Substitutions in a nanobody modelled against a Clostridium DUF4111 protein

The target is a DUF4111 domain-containing protein from Clostridium sp. AM29-11AC, possibly just one domain of it. The site is a largely helical surface with adjoining loops, and the binder is a 116-residue nanobody.

Target sequence: MYPLYTVASNYSDTLDCVEEIVNNPVYCILNLCRFYALIRDDLTLSKYDGGKWALENMDSNYNDVIKNAMEDYLSDTNNSYDNTRLKEFAGEAISLINDCVNTNKIRK

Starting nanobody: QVQLQESGGGLVQAGGSLRLSCAASGNTDSILVMGWYRQAPGKEREFVAGILGARTFYADSVKGRFTISRDNAKNTVYLQMNSLKPEDTAVYYCAAYDVKTNELYWGQGTQVTVSS

Co-folded model of the target and the binder:
């Protein structure tokens, strides 16, 4: 019950991130990162460690967005985020996650 | 609105194999996650295996011995159980999660008994 519900709930939250990321960028960014790590690489990571993983494993074009979310998560800082870039990041992350879900590319 | 029907249970000797099936019917469009739980007498129901698209998840106690798979054309999920042990004896329940309604559906269960 718990693990099946947790995977389903996290995936559902991931699908909502295109709409929610503007309002809650820190948690959406880091949840996208850690869920992608789970789906692609079978890693169960914290939000912060999901961000660290993403810096090494996702398009470096988004490193600034990810680093800002990691800083805000740890330090209670309040970085400014560009809404267009947030939506682009969410869209790319969701596309990567769905590729893993719809194909068997999780383990190389 | 979603009905789950398990089959494939039975009695098997330790070291043997069984294949469980779970057919989903009804309004299955939002059923993206399916899986198997089991409940031994006097114990809580526990997770066995789950599937989301092509991605599979397993309890540590069954990794390497059990394989979950899904036939989307038949809306059917399978659990191949190899190298069975007496501690695998339980009622096995199919579960399906509807991501739009947040509802969890259960089958009626199928008994698996592994004898020494």
């Amino acid at each position: 019950m718990y693990p099946l519900y947790t995977v389903a709930s996290n995936y559902s939250d991931t699908l909502d991130c295109v709409e929610e990321i503007v309002n809650n960028p820190v948690y959406c960014i880091l949840n996208l990162c850690r869920f992608y790590a789970l789906i692609r690489d079978d890693l169960t990571l914290s939000k912060y460690d999901g961000g660290k993983w993403a810096l090494e494993n996702m398009d470096s074009n988004y490193n600034d967005v990810i680093k800002n979310a990691m800083e805000d998560y740890l330090s209670d800082t309040n970085n400014s985020y560009d809404n267009t870039r947030l939506k682009e990041f969410a869209g790319e992350a969701i596309s990567l996650i769905n590729d893993c879900v719809n194909t068997n590319k999780i383990r190389k | 609105q979603v009905q789950l029907q398990e089959s494939g249970g039975g009695l098997v000797q330790a070291g043997g194999s069984l294949r469980l099936s779970c057919a989903a019917s009804g309004n299955t469009d939002s059923i993206l996650v399916m899986g198997w739980y089991r409940q031994a007498p006097g114990k809580e129901r526990e997770f066995v295996a789950g599937i989301l698209g092509a991605r599979t998840f397993y309890a540590d106690s069954v990794k390497g011995r059990f394989t979950i798979s899904r036939d989307n054309a038949k809306n059917t999920v399978y659990l191949q159980m190899n190298s069975l042990k007496p501690e695998d004896t339980a009622v096995y329940y199919c579960a399906a999660y509807d991501v739009k309604t947040n509802e969890l559906y259960w089958g009626q269960g199928t008994q698996v008994t592994v004898s020494s």

Every structure and binding effect described here is a computed prediction, with no measurement behind it. Numbering runs sequentially along each chain, without an antibody scheme. At the start, the nanobody's CDR1, CDR3 and framework meet the target's N-terminal stretch, from M1 to Y11, while CDR2 also reaches target I39, D42 and V101. Each step modifies the baseline, meaning the best design so far, and is judged against it.

Step 1 is L52E+L104Y. The nanobody's L52, in CDR2, packs against target Y11 and V101, while its L104, in CDR3, only grazes target M1. Computed binding goes down, and the variant has no reliable pose. Placing a carboxylate between nonpolar side chains is a plausible cost, though the tyrosine may contribute too.

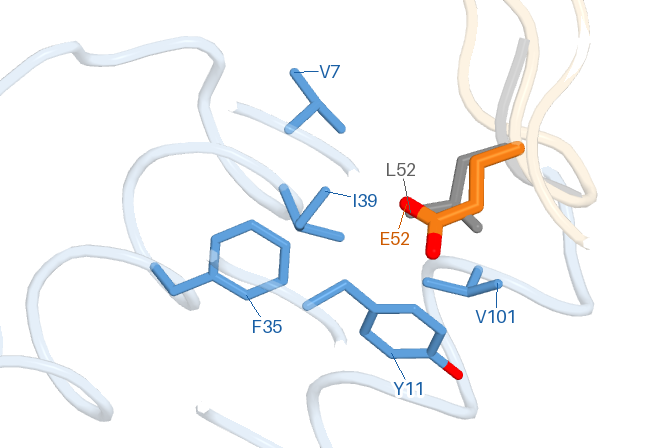
L52E near target V7, Y11 and V101, with the old side chain gray, the new one orange and target residues blue. Throughout, dashed lines are the polar contacts of just the one model drawn; some don't hold up in repeat predictions, and the text doesn't count them.

Step 2 tries L52K alone, replacing the same leucine against target Y11 and V101. The substitution is computed to be unfavorable, with no dependable placement of the nanobody. Lysine has a long hydrocarbon stem, but its charged tip probably suits this greasy patch poorly.

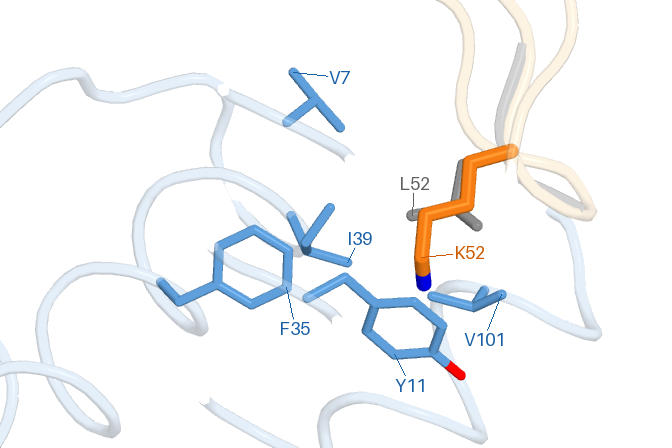
L52K with target V7, Y11, F35, I39 and V101.

In step 3, L52T puts a small, uncharged residue at that contact with target Y11 and V101. The modelled interface deteriorates, and the pose is uncertain. Charge therefore cannot be the whole story here: threonine is shorter and more polar than leucine, and likely leaves the space underfilled.

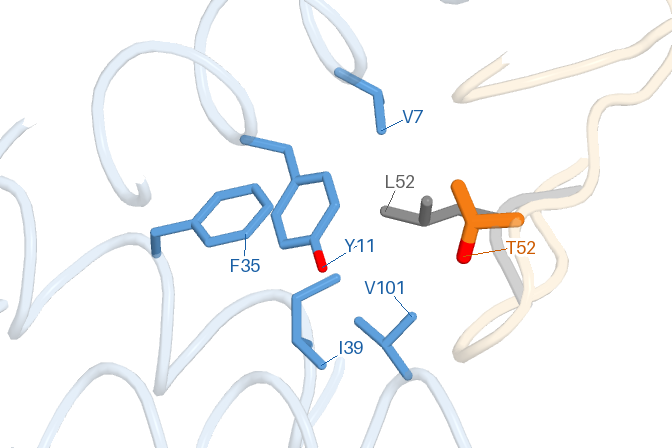
L52T beside target Y11, V101 and their neighbors.

Step 4 moves to CDR1 with V33L. The valine rests on L4 and A8 of the target's first helix. Computed binding falls, and no trustworthy pose emerges. Leucine keeps the hydrophobic character, so shape is the likelier problem, since its branch sits farther out and may crowd the helix.

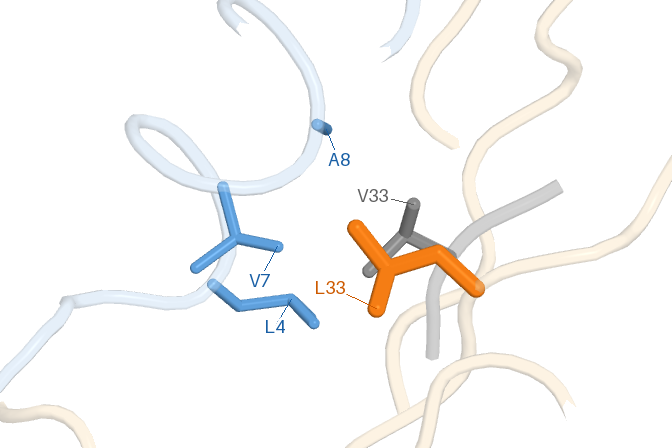
V33L with target L4, V7 and A8.

Step 5, V33Y, swaps the same valine on target L4 and A8 for an aromatic residue. This is computed to be unfavorable, and the nanobody's position is unresolved. A broad, rigid ring may be hard to accommodate so close to the helix.

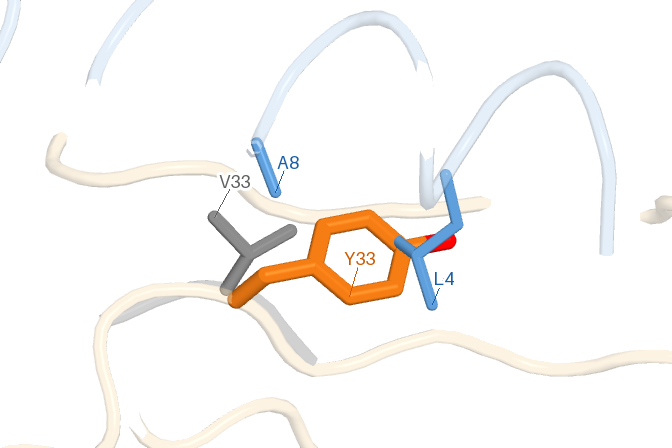
V33Y next to target L4 and A8.

Step 6 is R55I in CDR2, where the arginine packs against target I39 and forms a salt bridge with target D42. Computed binding is essentially unchanged, so the baseline keeps arginine. Isoleucine retains I39 and adds target C100 and R107, and the nanobody's T56 gains a backbone hydrogen bond to R107. These contacts seem to compensate for the missing salt bridge.

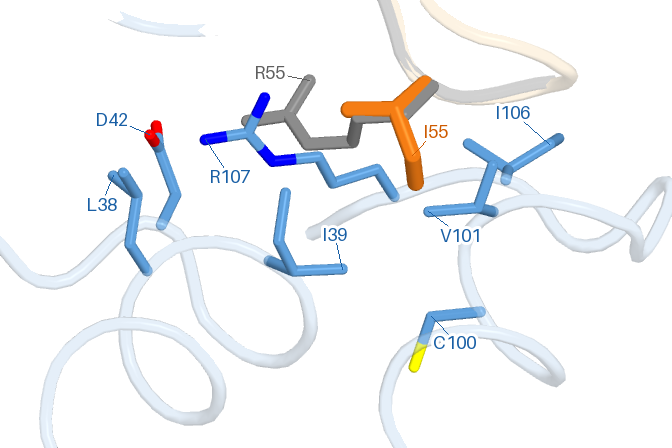
R55I among target I39, D42, C100 and R107.

Step 7 combines G35N+G50S, in CDR1 and CDR2 respectively. Both glycines lie at the edge of contact with target L4. The modelled interface gets worse, with no convincing pose. The glycines may leave room for that leucine, which polar side chains would take away, but their effects cannot be separated.

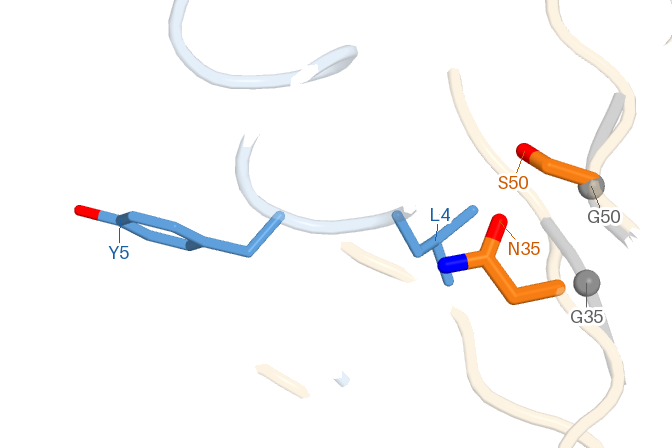
G35N+G50S near target L4 and Y5.

Step 8 is A54Q. This CDR2 alanine packs against target T103 and makes a backbone-to-backbone hydrogen bond with target V101. Computed binding goes up sharply, and A54Q enters the baseline.

Glutamine keeps the backbone bond and now lies against target N102. The nanobody's R55 gains a hydrogen bond to the backbone of target L38, and its T56 hydrogen-bonds to target N104. Meanwhile, framework residues Y37 and W106 lose contact with target M1. The longer polar side chain appears to settle CDR2 against this asparagine-rich stretch, so much of the benefit may come through its neighbors.

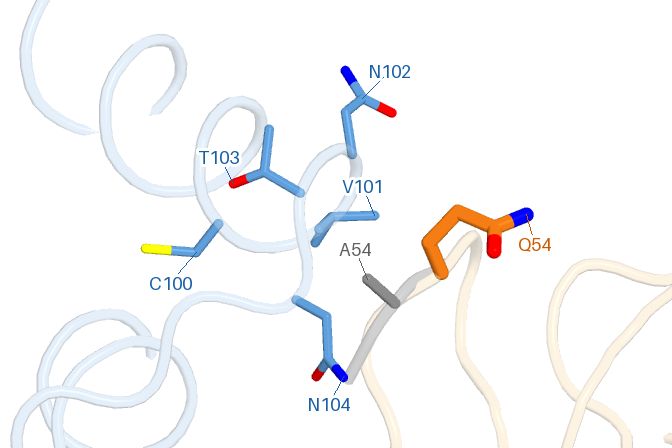
A54Q alongside target V101, N102, T103 and N104.

Step 9 pairs L52I+F57E in CDR2. In the current baseline, L52 touches target V7, Y11 and V101, and F57 touches target V7, L38 and I39. The pair is computed to be strongly unfavorable and yields no reliable pose. Putting an acid in place of a ring on hydrophobic residues is an obvious suspect, although isoleucine's different branching could also matter.

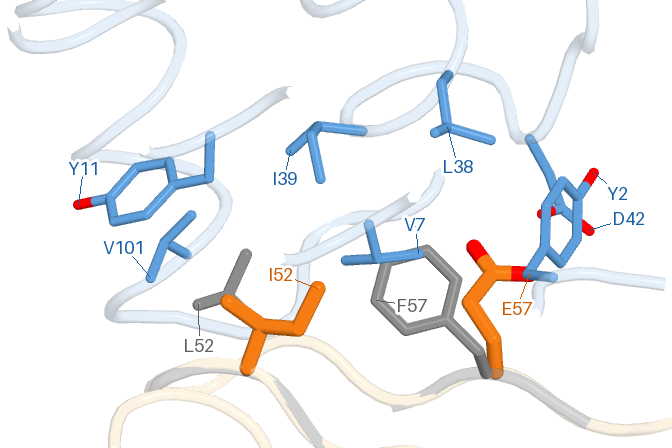
L52I+F57E with target V7, Y11, L38, I39 and V101.

Step 10 tests L52H+R55Y. The leucine sits on target V7, Y11 and V101. The arginine now packs against target I39 and I106, pairs with D42, and hydrogen-bonds to the backbones of L38, I39 and V101. Computed binding drops steeply, leaving the pose uncertain. Histidine brings polarity to a nonpolar contact, and tyrosine cannot reproduce arginine's charge or spread of hydrogen bonds, so either could be responsible.

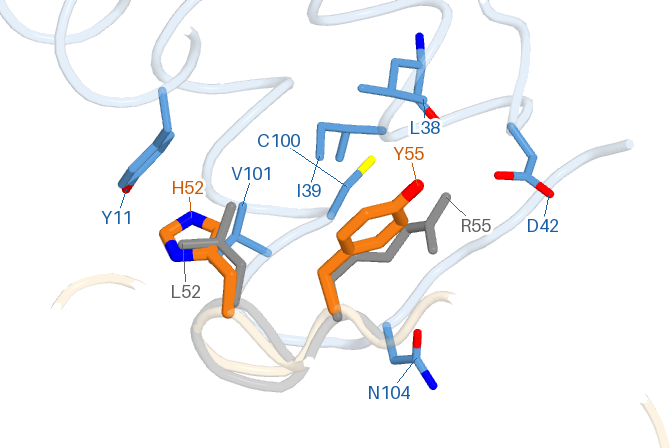
L52H+R55Y with target Y11, L38, I39, D42 and V101.

Step 11 makes two CDR1 substitutions, V33T+G35R. The valine contacts target L4 and A8, and the glycine just brushes L4. The modelled interface deteriorates badly, and no pose is dependable. Threonine resembles valine in shape but adds a hydroxyl, while arginine adds bulk and charge. Both seem poorly matched to the surroundings of L4.

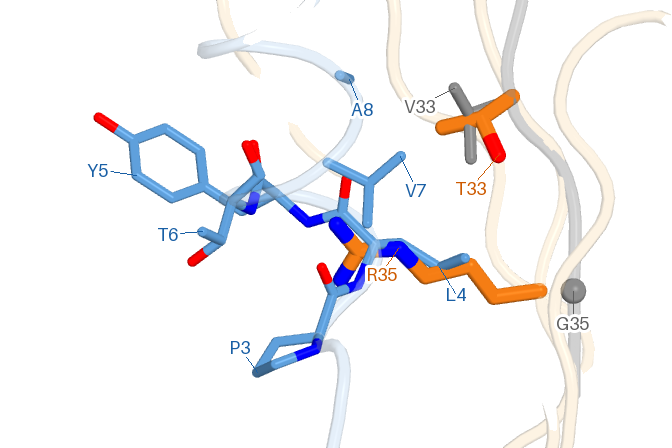
V33T+G35R along the target segment from P3 to A8.

Step 12 is Y97M in CDR3, where the tyrosine lies against target Y5 and A8. Computed binding goes down. Methionine still touches both, but in CDR2, R55 loses target I106 and its bond to the L38 backbone, and T56 loses its backbone bond to target N104. The rigid ring may help hold the whole nanobody in position, though the local contacts do not explain these distant losses.

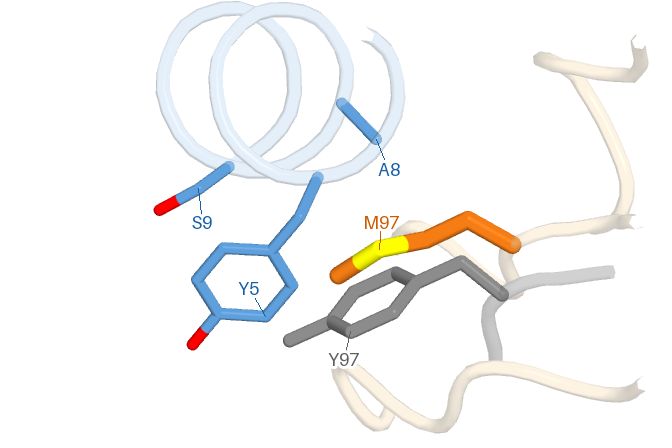
Y97M against target Y5, A8 and S9.

In step 13, the substitutions are L32W+L52I. Both leucines, in CDR1 and CDR2, pack against target Y11, and L52 also meets V7 and V101. The combination is computed to be very unfavorable, without a trustworthy pose. Enlarging one side chain and rebranching the other may spoil the fit around Y11. L52I has not been tested alone, so its share is unknown.

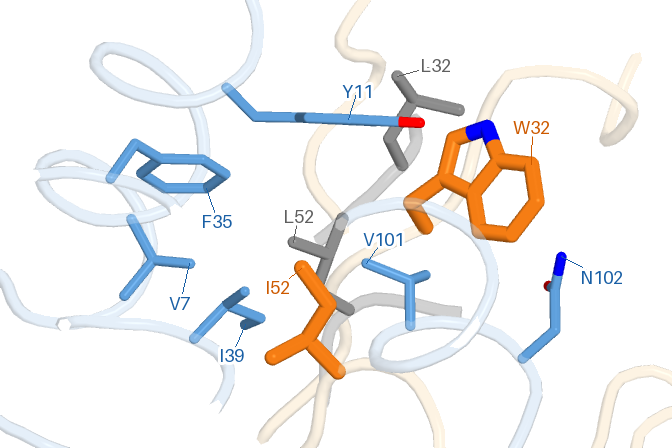
L32W+L52I around target V7, Y11 and V101.

Step 14 tries F57I, replacing the ring that contacts target V7, L38 and I39. Computed binding falls a long way, and the nanobody cannot be placed with confidence. Hydrophobicity alone is apparently insufficient, and phenylalanine's broad face may be needed to span both helices.

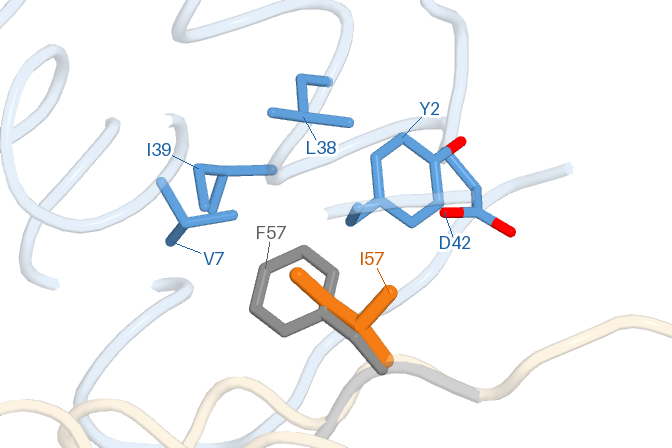
F57I with target Y2, V7, L38 and I39.

Step 15 is L32H, at the CDR1 leucine touching target Y11. The modelled interface deteriorates. Histidine keeps that contact, yet the nanobody's R55 loses target I106 and its T56 loses hydrogen bonding to target N104. A more polar ring may seat differently on Y11 and shift CDR2, but that link is speculative.

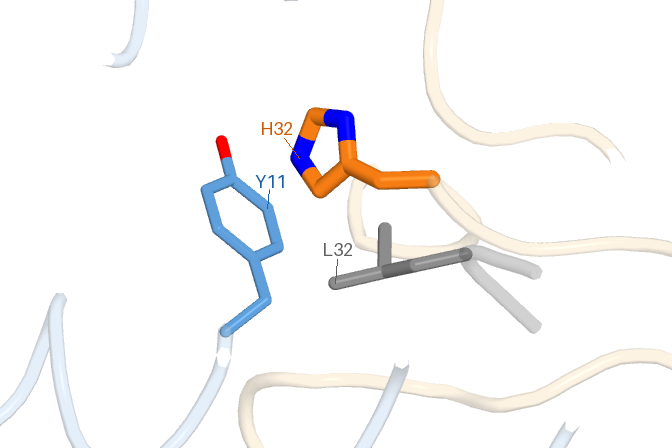
L32H beside target Y11.

Step 16 combines G53S+A95G. The CDR2 glycine has marginal contact with target V101, as the CDR3 alanine does with target L4. Computed binding decreases greatly, and no clear pose remains. Such faint contacts explain little. Serine might restrict the CDR2 turn, or the new glycine might loosen the base of CDR3.

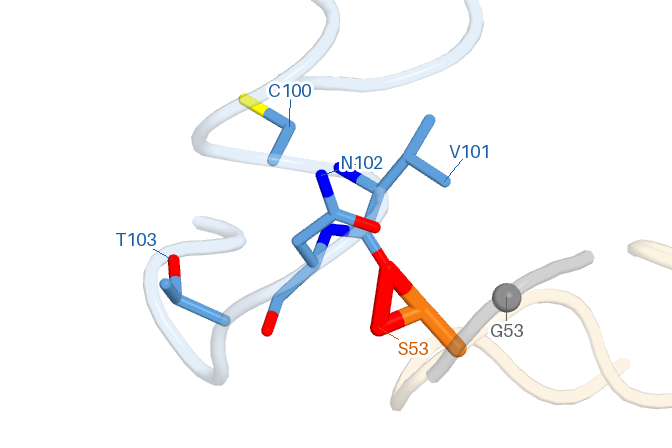
G53S near target C100, V101, N102 and T103.

Step 17 is V33M+N102K. The CDR1 valine packs against target L4 and A8, while the nanobody's own N102, in CDR3, makes no lasting contact. The pair is computed to be favorable, and both substitutions join the baseline.

M33 keeps L4 and A8 and also reaches target V7, whereas K102 merely grazes target Y5. The nanobody's L32, Y97 and L104 pick up target A8, S9 and L4, respectively, although its F47 loses L4 and its T56 gives up a hydrogen bond to target N104. Unbranched, flexible methionine may follow the helix in a way that leucine and tyrosine cannot, but the gain belongs to the pair.

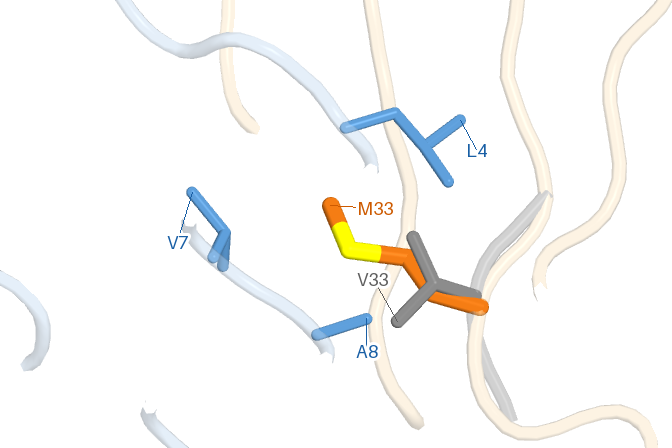
V33M against target L4, V7 and A8.

Step 18 tests Y58L+V99D. The CDR2 tyrosine only skims target Y2, and the CDR3 valine only skims target S12. The modelled interface improves, so both are kept. L58 remains peripheral, but D99 hydrogen-bonds to S12, as does the nanobody's K102, while its L104 loses target L4. Giving the serine hydroxyl polar partners is a likely benefit, though a contribution from Y58L cannot be excluded.

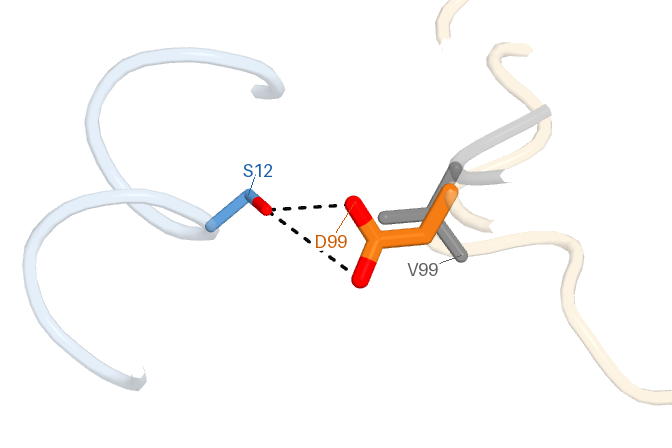
V99D beside target S12.

The best design overall carries V33M+A54Q+Y58L+V99D+N102K. Its computed binding is far better than that of the starting nanobody, and its interface is predicted with confidence.

Final nanobody: QVQLQESGGGLVQAGGSLRLSCAASGNTDSILMMGWYRQAPGKEREFVAGILGQRTFLADSVKGRFTISRDNAKNTVYLQMNSLKPEDTAVYYCAAYDDKTKELYWGQGTQVTVSS

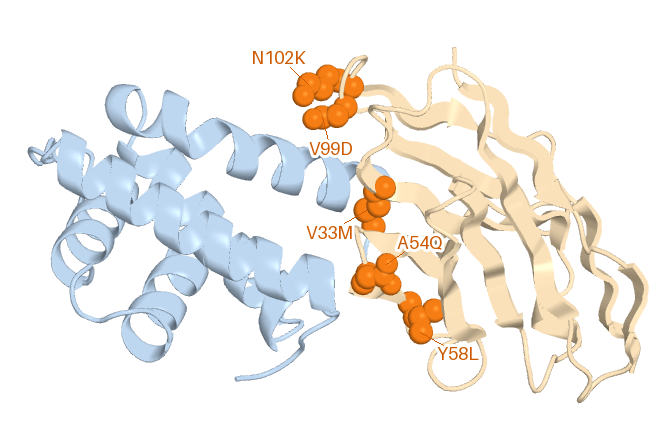
The final complex, with the target pale blue, the nanobody pale orange and side chains that differ from the start as orange spheres.

For this target, the predictions favor a closely fitted hydrophobic center. On the binder, that means leucines at 32 and 52 against target Y11, phenylalanine at 57 across target V7, L38 and I39, and tyrosine at 97 along target Y5, A8 and S9. Methionine at 33 suits target L4, V7 and A8, with the caveat that it arrives together with K102.

Around that center, the predictions favor polar side chains. Glutamine at binder position 54, beside target N102, is the only gain traced to a single substitution. R55 and T56 bond to the target's L38 to D42 region and N104, respectively, although isoleucine at 55 does about as well in the starting design. Binder D99 and K102 provide hydrogen bonds to target S12.

The models argue against charged or small polar residues at binder position 52, leucine or tyrosine at 33, and removing the ring at 57 or 97. Binder G35, G50, G53 and A95 are best left alone, though that evidence comes only from paired substitutions. Even exchanging one hydrophobic residue for another can lower predicted binding here, so shape needs as much attention as polarity.